# Minibinder variants against a bacterial four-helix bundle protein

The target was a four-helix bundle protein from bacteria.

Target sequence: MTKQELENRLIDFAASIILLTITFEKNYAGNHLLGQITRSSTSPALNYGEAQSAESKKDFIHKMGICLKELRETFVCLKIIEKANLSTDHERLTRAKTEANQLISIFVSSIKTSKNNP

Starting binder sequence: LSHLGDEELVAEVEKRIKEGAKSGDKGAAFALEFSAQDPSPAQLEALEKGLENFLERAKKAKESGDTKEFGKDPDAAERLAKILLVVVREKRAQ

This is the structural model for those sequences.
């Protein structure tokens, strides 16, 4: 997977989460998670370019780790929304969880490769 | 945003993209605000064309090295614009 292909997946993921939030229950829990997941799902797309422009391998690994943390937070938010039945669009929710998991795997592998390739 | 004419709407969105590119938090806040809008079909068409034009200008600017229009982080502005374009296209499809 090229760097541009990964960037495009992050962009598509962020947009899909934004569109999913329209379906969230408009109560305290739904509104709270809406704000949290919007930030955590867009942050990787908006900050991945800084990892690509990293000045050192250590800087790259650090910035990739920030993206990974945000993706994991997004995945947890999706699980909470599902378990609390806070969204009616179960198909989009399932697809979002699957994509989040795949993106997490890609970032874990990329960080591991960077650590193994001095 | 929905109260603006088509040309004014595109200009305001471009301004907000450039502001949102300065930090991920500001970008995420604008993306959330934008998603809550309910633009008319004509406004969505104008936004799609405007965002496509914005992205083409950003691409050419990066190829030429003259990125002043896009502020200090043209790549972040480009990424935010791409996110919004996907949202616009999905809203048009519905």
């Amino acid at each position: 997977m090229t760097k541009q292909e990964l960037e495009n997946r992050l962009i598509d993921f962020a947009a899909s989460i934004i569109l999913l939030t329209i379906t969230f229950e408009k109560n305290y829990a739904g509104n709270h998670l809406l704000g949290q997941i919007t930030r955590s799902s867009t942050s990787p797309a908006l900050n991945y370019g800084e990892a690509q422009s990293a000045e050192s391998k250590k800087d790259f690994i650090h910035k990739m780790g920030i993206c990974l943390k945000e993706l994991r937070e997004t995945f947890v938010c999706l699980k909470i929304i599902e378990k609390a039945n806070l969204s009616t669009d179960h198909e989009r929710l399932t697809r979002a969880k699957t994509e989040a998991n795949q993106l997490i795997s890609i970032f874990v592998s990329s960080i591991k490769t960077s650590k193994n390739n001095p | 945003l929905s109260h603006l004419g088509d040309e004014e709407l595109v200009a305001e969105v471009e301004k907000r993209i450039k502001e949102g590119a300065k930090s991920g938090d500001k970008g995420a806040a604008f993306a959330l605000e934008f998603s809550a809008q309910d633009p008319s079909p004509a406004q969505l068409e104008a936004l799609e064309k405007g965002l496509e034009n914005f992205l083409e200008r950003a691409k050419k600017a990066k190829e030429s090295g003259d990125t002043k229009e896009f502020g200090k982080d043209p790549d972040a502005a480009e990424r935010l614009a791409k996110i919004l374009l996907v949202v616009v296209r999905e809203k048009r499809a519905q």

All structures were computed, and each change in binding reflects a model's assessment of the predicted interface rather than a measurement.

## Binder helices 2 and 4 and the loop before helix 4

The first candidate carried Asp73Tyr, at a binder loop position with no consistent contact with the target. Predicted binding was essentially unchanged, and the starting design was retained. Tyrosine found no stable partner either, which probably explains why such different side chains were interchangeable.

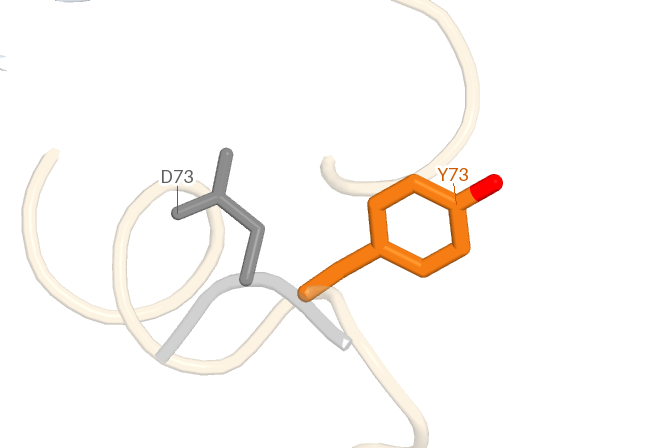
Asp73Tyr is shown with the old side chain in gray and the new in orange; target residues, blue in close-ups, are too distant to appear here. These views use one predicted model apiece and draw its polar contacts as dashes; the discussion ignores those that don't recur across predictions.

Arg79Leu replaced a helix 4 arginine that lay against target Glu7 and Leu46 and hydrogen-bonded to the backbone of target Ala45 and Leu46. The prediction was neutral, and the mutation was not kept. Leucine met target Glu7, Ile11 and Leu46, while binder Ser35 settled against target Ile18 and binder Leu80 left target Leu46. Nonpolar contact may have offset the missing hydrogen bonds.

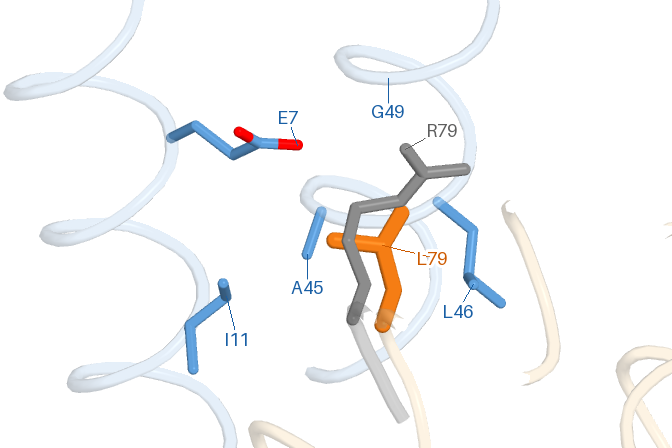
Arg79Leu is shown with target Glu7, Ile11, Ala45, Leu46 and Gly49.

On helix 2, Ser35Val changed a serine that only grazed target Ile18 and Ile22. A large predicted gain made this the best design so far. Valine rested against both isoleucines, suggesting that this hydrophobic patch preferred a branched hydrocarbon to a hydroxyl. Elsewhere, binder Lys82 gained a salt bridge to target Glu7, and binder Arg79 lost its hydrogen bonds to the target backbone.

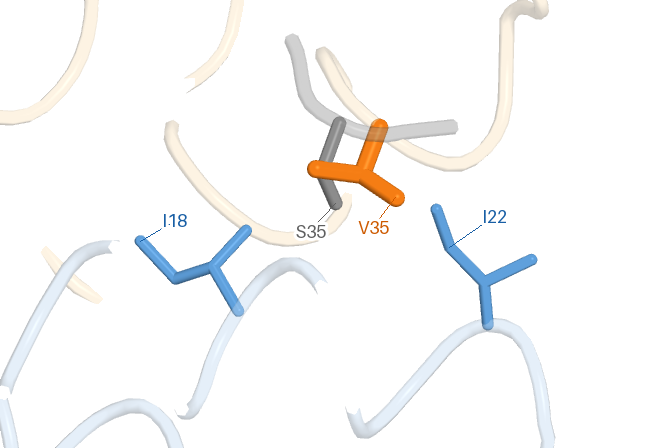
Ser35Val is shown beside target Ile18 and Ile22.

With Val35 in place, the next candidate combined Ala28Lys, Arg79Ile and Glu90Leu. Ala28 had touched target Thr38 and Arg39, Arg79 had contacted target Leu46 and formed a salt bridge with Glu7, and Glu90 had rested on target Leu19. There was no appreciable predicted change, and none was retained. Lys28 merely brushed target Leu46, Ile79 met target Glu7, Ala45 and Leu46, and Leu90 stayed on target Leu19. The salt bridge from binder Lys82 disappeared. Opposing effects could have cancelled.

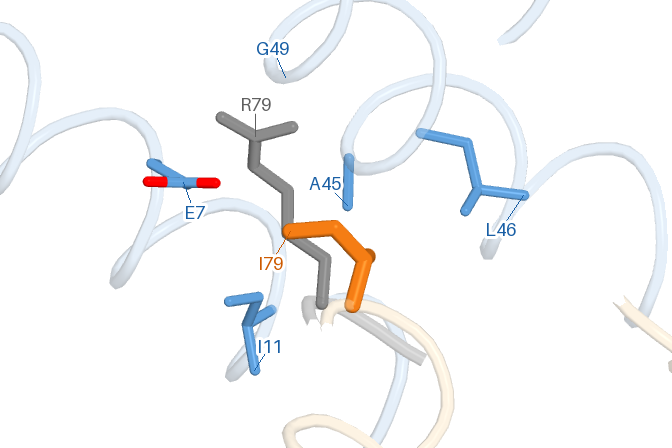
Arg79Ile is shown with target Glu7, Ile11, Ala45, Leu46 and Gly49.

## The target surface from Thr38 to Asn47

Ala76Arg lengthened a helix 4 residue in marginal contact with target Leu46. The result was a predicted loss. Arginine leaned on that leucine and hydrogen-bonded to target Asn47, and binder Arg79 regained a bond to the backbone of target Leu46. These added contacts did not explain the decline.

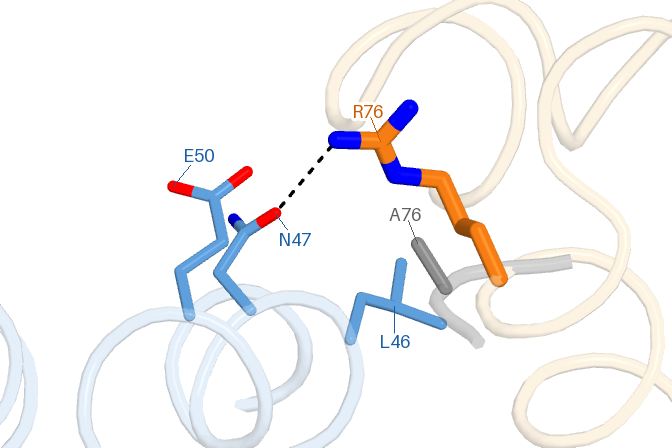
Ala76Arg is shown near target Leu46, Asn47 and Glu50.

Ala28Asn put an amide in place of the methyl group lying against target Thr38 and Arg39. It too gave a predicted loss. Asparagine stayed against target Arg39 and hydrogen-bonded to Thr42, but left Thr38. The new bond may not have repaid the cost of drawing a polar group out of water and disturbing a close fit.

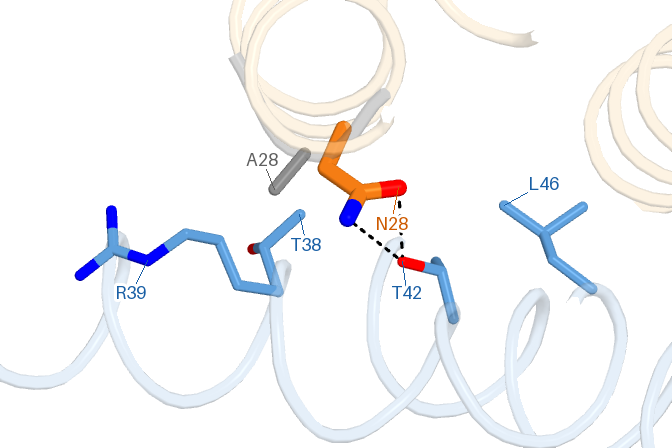
Ala28Asn is shown among target Thr38, Arg39, Thr42 and Leu46.

## The target helix from Glu7 to Ile22

Ile83Met, Val87Leu and Lys91Phe were made together along helix 4. Ile83 had contacted target Ile11, Ala14, Ala15 and Thr42, Val87 had met target Ala15 and Ile18, and Lys91 had skimmed target Leu19 and Ile22. The predicted loss was large. The binder could no longer be placed reliably, so no new contacts could be assigned. Reshaped side chains may have fitted poorly against the target helix, but no single mutation could be blamed.

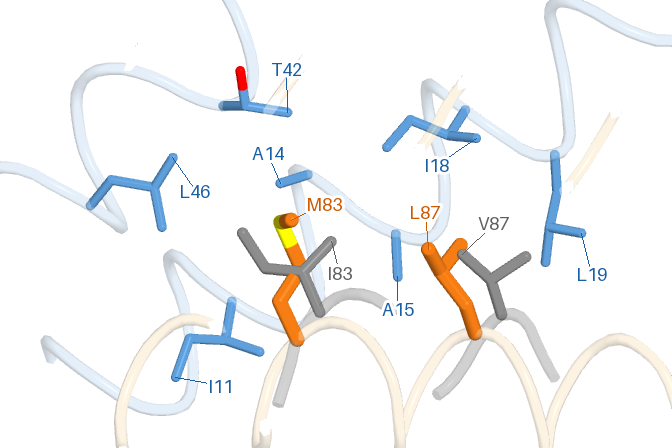
Ile83Met and Val87Leu are shown with target residues including Ile11, Ala14, Ala15 and Ile18.

Val86Trp exchanged the valine resting on target Ala15 for an aromatic residue. A large predicted loss followed, again with an uncertain binding arrangement. A target alanine lets a partner helix approach closely, and the indole ring was plausibly too bulky for that spacing.

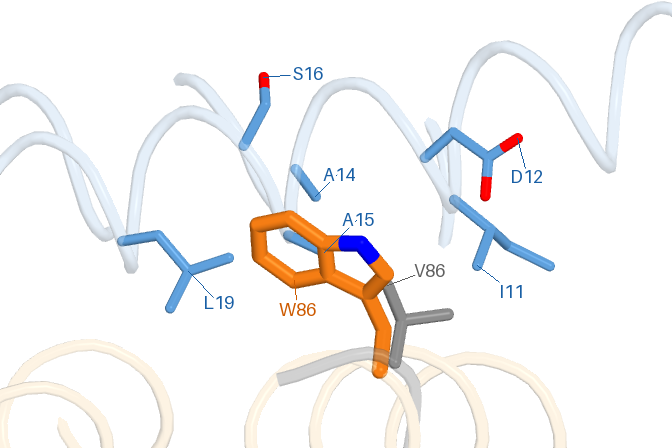
Val86Trp is overlaid on the earlier design's pose, with target residues including Ile11, Asp12, Ala15 and Leu19.

Ala31Glu introduced a charge where helix 2 touched target Ile18. The model returned a predicted loss. Glutamate made no lasting contact, and the binder shifted: its Leu32 moved from target Leu34 to Ile18, and its Ala36 reached target Ile22. Binder Ala28 and Val35 parted from target Arg39 and Ile18, respectively. The shift may have avoided burying a carboxylate against a hydrophobic surface.

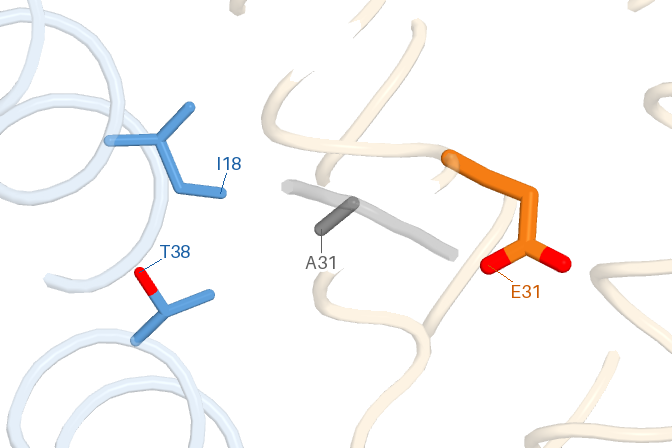
Ala31Glu is shown with target Ile18 and Thr38.

Another candidate joined Asp25Gln, Val35Leu and Lys91Glu. Asp25 had formed a salt bridge with target Arg39, Val35 had covered target Ile18 and Ile22, and Lys91 had lightly touched target Leu19 and Ile22. Together they produced a predicted loss. Gln25 met the arginine without pairing charges, Leu35 kept only target Ile22, and Glu91 lay on target Leu19. Binder Ala28 also left target Arg39, and binder Lys82 lost its salt bridge. Poorer coverage of the isoleucines was one of several possible causes.

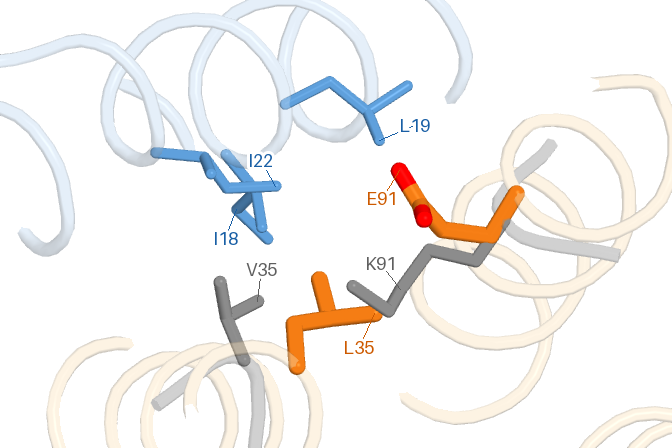
Val35Leu and Lys91Glu are shown with target Ile18, Leu19 and Ile22.

Val86Lys placed a long, charged side chain at the position facing target Ala15. This brought a predicted loss, although lysine kept that contact and formed a salt bridge with target Asp12. Taken with the tryptophan result, it suggested that a compact nonpolar residue suited this site better than either bulk or an added charge pair.

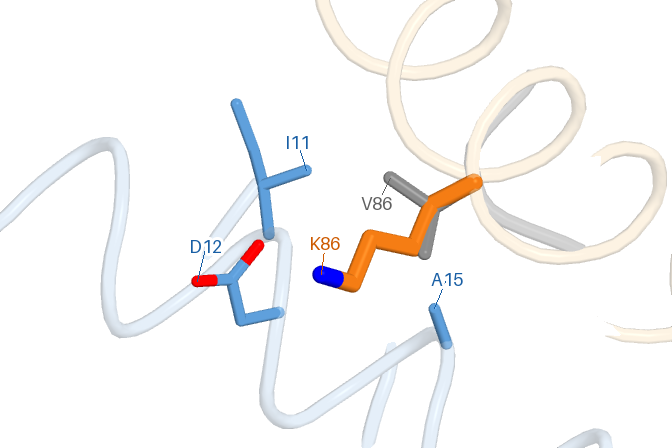
Val86Lys is shown beside target Ile11, Asp12 and Ala15.

Lys82Tyr removed a lysine that paired with target Glu7 and lay along target Ile11. The candidate suffered a large predicted loss. Tyrosine retained only the isoleucine contact. The missing salt bridge may have contributed, but an earlier combination had lost it without penalty, so a poor fit of the rigid ring was also possible.

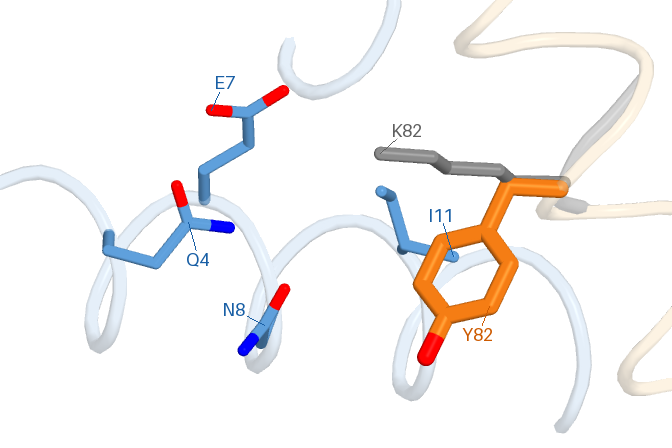
Lys82Tyr is shown with target Gln4, Glu7, Asn8 and Ile11.

## The interface margins near target Asn47 and Leu19

Ala76Lys revisited the alanine just within reach of target Leu46. Predicted binding held level, leaving the Ser35Val variant as the best design so far. Lysine hydrogen-bonded to target Asn47 and formed a salt bridge with Glu50. As with arginine here, extra polar contacts brought no benefit, perhaps because they required immobilizing a flexible side chain.

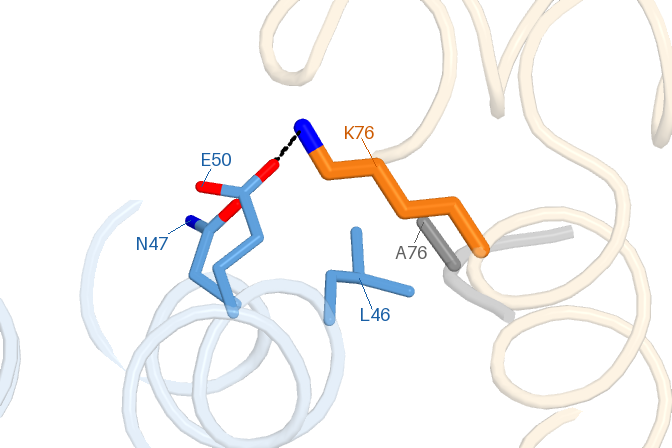
Ala76Lys is shown near target Leu46, Asn47 and Glu50.

Asp25Ala, Ala31Gly and Glu90Asp each shortened a side chain. The originals had, respectively, paired with target Arg39, touched target Ile18 and rested on target Leu19. The combination led to a predicted loss. Ala25 stayed against the arginine without a salt bridge, Gly31 had no persistent contact, and Asp90 remained on the leucine. Glycine may also have destabilized helix 2, though the individual effects were not separated here.

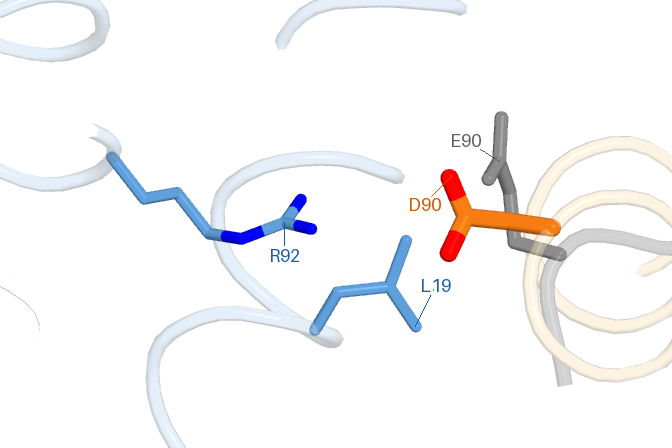
Glu90Asp from the combined candidate is shown with target Leu19 and Arg92.

Glu90Asp was then made alone, trimming the residue on target Leu19 by one methylene group. This was enough for a predicted loss, so it may have contributed to the preceding result. Aspartate kept the leucine contact and added a salt bridge to target Arg92. The contacts offered no clear explanation, although a longer side chain might cover the leucine better.

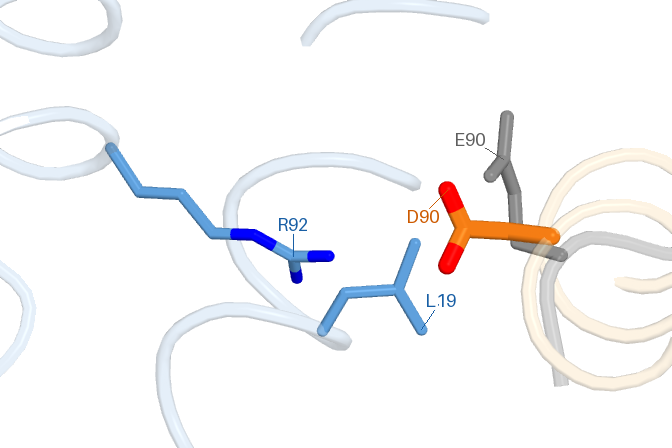
Glu90Asp alone is shown with target Leu19 and Arg92.

## The start of binder helix 2 and its surroundings

Asp6Pro, Gly24Asp and Ala76Arg came next. Neither Asp6 on helix 1 nor Gly24 on helix 2 had engaged the target consistently, and Ala76 had only brushed target Leu46. The outcome was a predicted gain, and all three were carried forward. Asp24 sat against target Ser43 and hydrogen-bonded to Ser43 and Asn47, Arg76 also bonded to target Asn47, and Pro6 found no partner. Binder Val35 added target Leu19, while binder Val87 left target Ile18. Because Ala76Arg alone had been unfavorable, the carboxylate of Asp24 was a plausible contributor, but neither it nor Pro6 was tested separately.

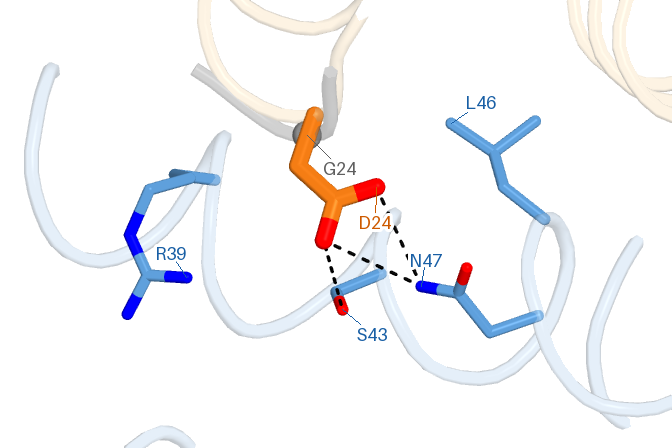
Gly24Asp is shown among target Arg39, Ser43, Leu46 and Asn47.

Gly27Ala added a methyl group at a helix 2 position that lacked a regular target contact. It yielded a predicted gain and became part of the best design so far. Alanine only grazed target Leu46, but binder Leu32 now reached target Thr21 and Thr38. Since alanine favors helices more than glycine does, it may have steadied helix 2 against the target.

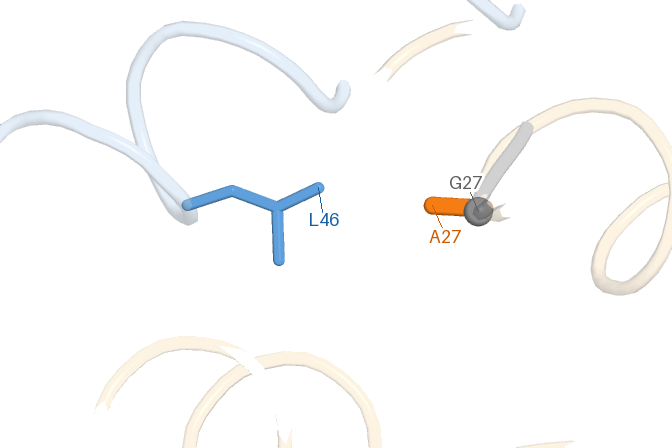
Gly27Ala is shown beside target Leu46.

Asp25Arg reversed the charge of a residue that by now scarcely reached target Arg39. Neither gain nor loss was predicted, and aspartate was kept. Arginine made similarly faint contact, while binder Val87 regained target Ile18. In this background, position 25 seemed too peripheral for its charge to matter much.

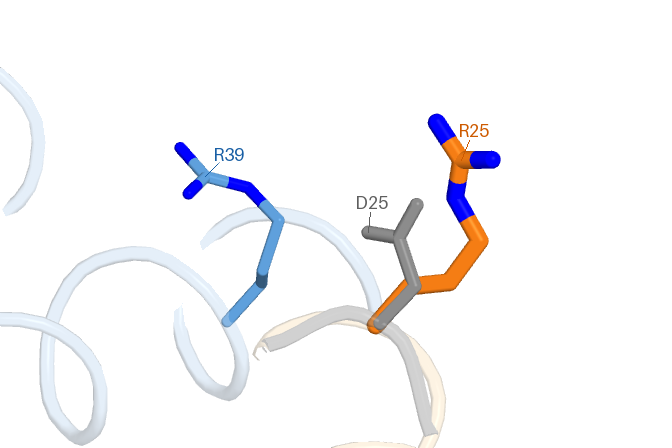
Asp25Arg is shown with target Arg39.

Ala28Leu, Arg79Ala and Lys91Ile were introduced together. Ala28 had nestled against target Thr38 and Arg39, Arg79 had paired with target Glu7 and touched Leu46, and Lys91 had skirted target Leu19 and Ile22. A large predicted loss resulted. Leu28 held no stable contact, Ala79 kept only target Leu46, and Ile91 met target Leu19. Binder Asp24 lost its close fit to target Ser43 and its bond to Asn47, and binder Ala31 left target Ile18, although binder Arg76 and Val87 reached target Glu50 and Ile18, respectively. Leucine may have pushed helix 2 away, but its effect could not be separated from those of the other mutations.

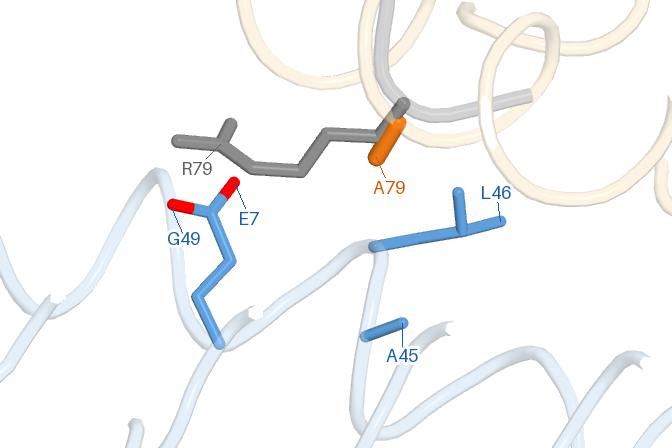
Arg79Ala is shown with target Glu7, Ala45, Leu46 and Gly49.

## The whole interface

The best design overall carried Asp6Pro, Gly24Asp, Gly27Ala, Ser35Val and Ala76Arg. It showed a large predicted gain over the start, and its interface was modelled with confidence.

Final binder sequence: LSHLGPEELVAEVEKRIKEGAKSDDKAAAFALEFVAQDPSPAQLEALEKGLENFLERAKKAKESGDTKEFGKDPDRAERLAKILLVVVREKRAQ

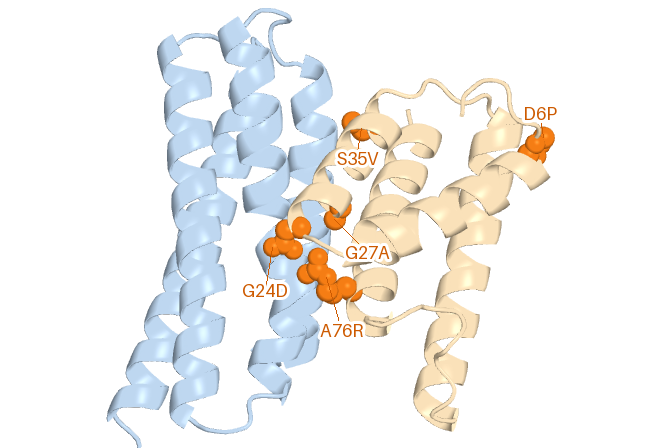
The final complex is shown with the target in pale blue, the binder in pale orange and the side chains that differ from the start as orange spheres.

The predictions favored a binder whose helices 2 and 4 covered the target's hydrophobic strip of Ile11, Ala14, Ala15, Ile18, Leu19 and Ile22 with compact nonpolar side chains. Valine at binder position 35 had the clearest support. Binder Ala31, Ile83, Val86 and Val87 completed that surface, although positions 83 and 87 were changed only in combination. Alongside them, binder Ala28 and Leu32 met the region around target Thr38, and alanine was preferred to glycine at binder position 27.

Around this core, the predictions favored binder Lys82 beside target Glu7 and Ile11, and glutamate over aspartate at binder position 90. Binder Asp24 and Arg76, both hydrogen-bonded to target Asn47, were supported only as a set with Pro6. Binder positions 25, 73 and 79 each tolerated the single mutation tried there.

The changes to avoid, according to the model, were tryptophan or lysine at binder position 86, glutamate at 31, asparagine at 28 and tyrosine at 82. An added hydrogen bond or salt bridge was often insufficient for a predicted gain, and the favored designs kept small or branched nonpolar residues wherever the helices met closely.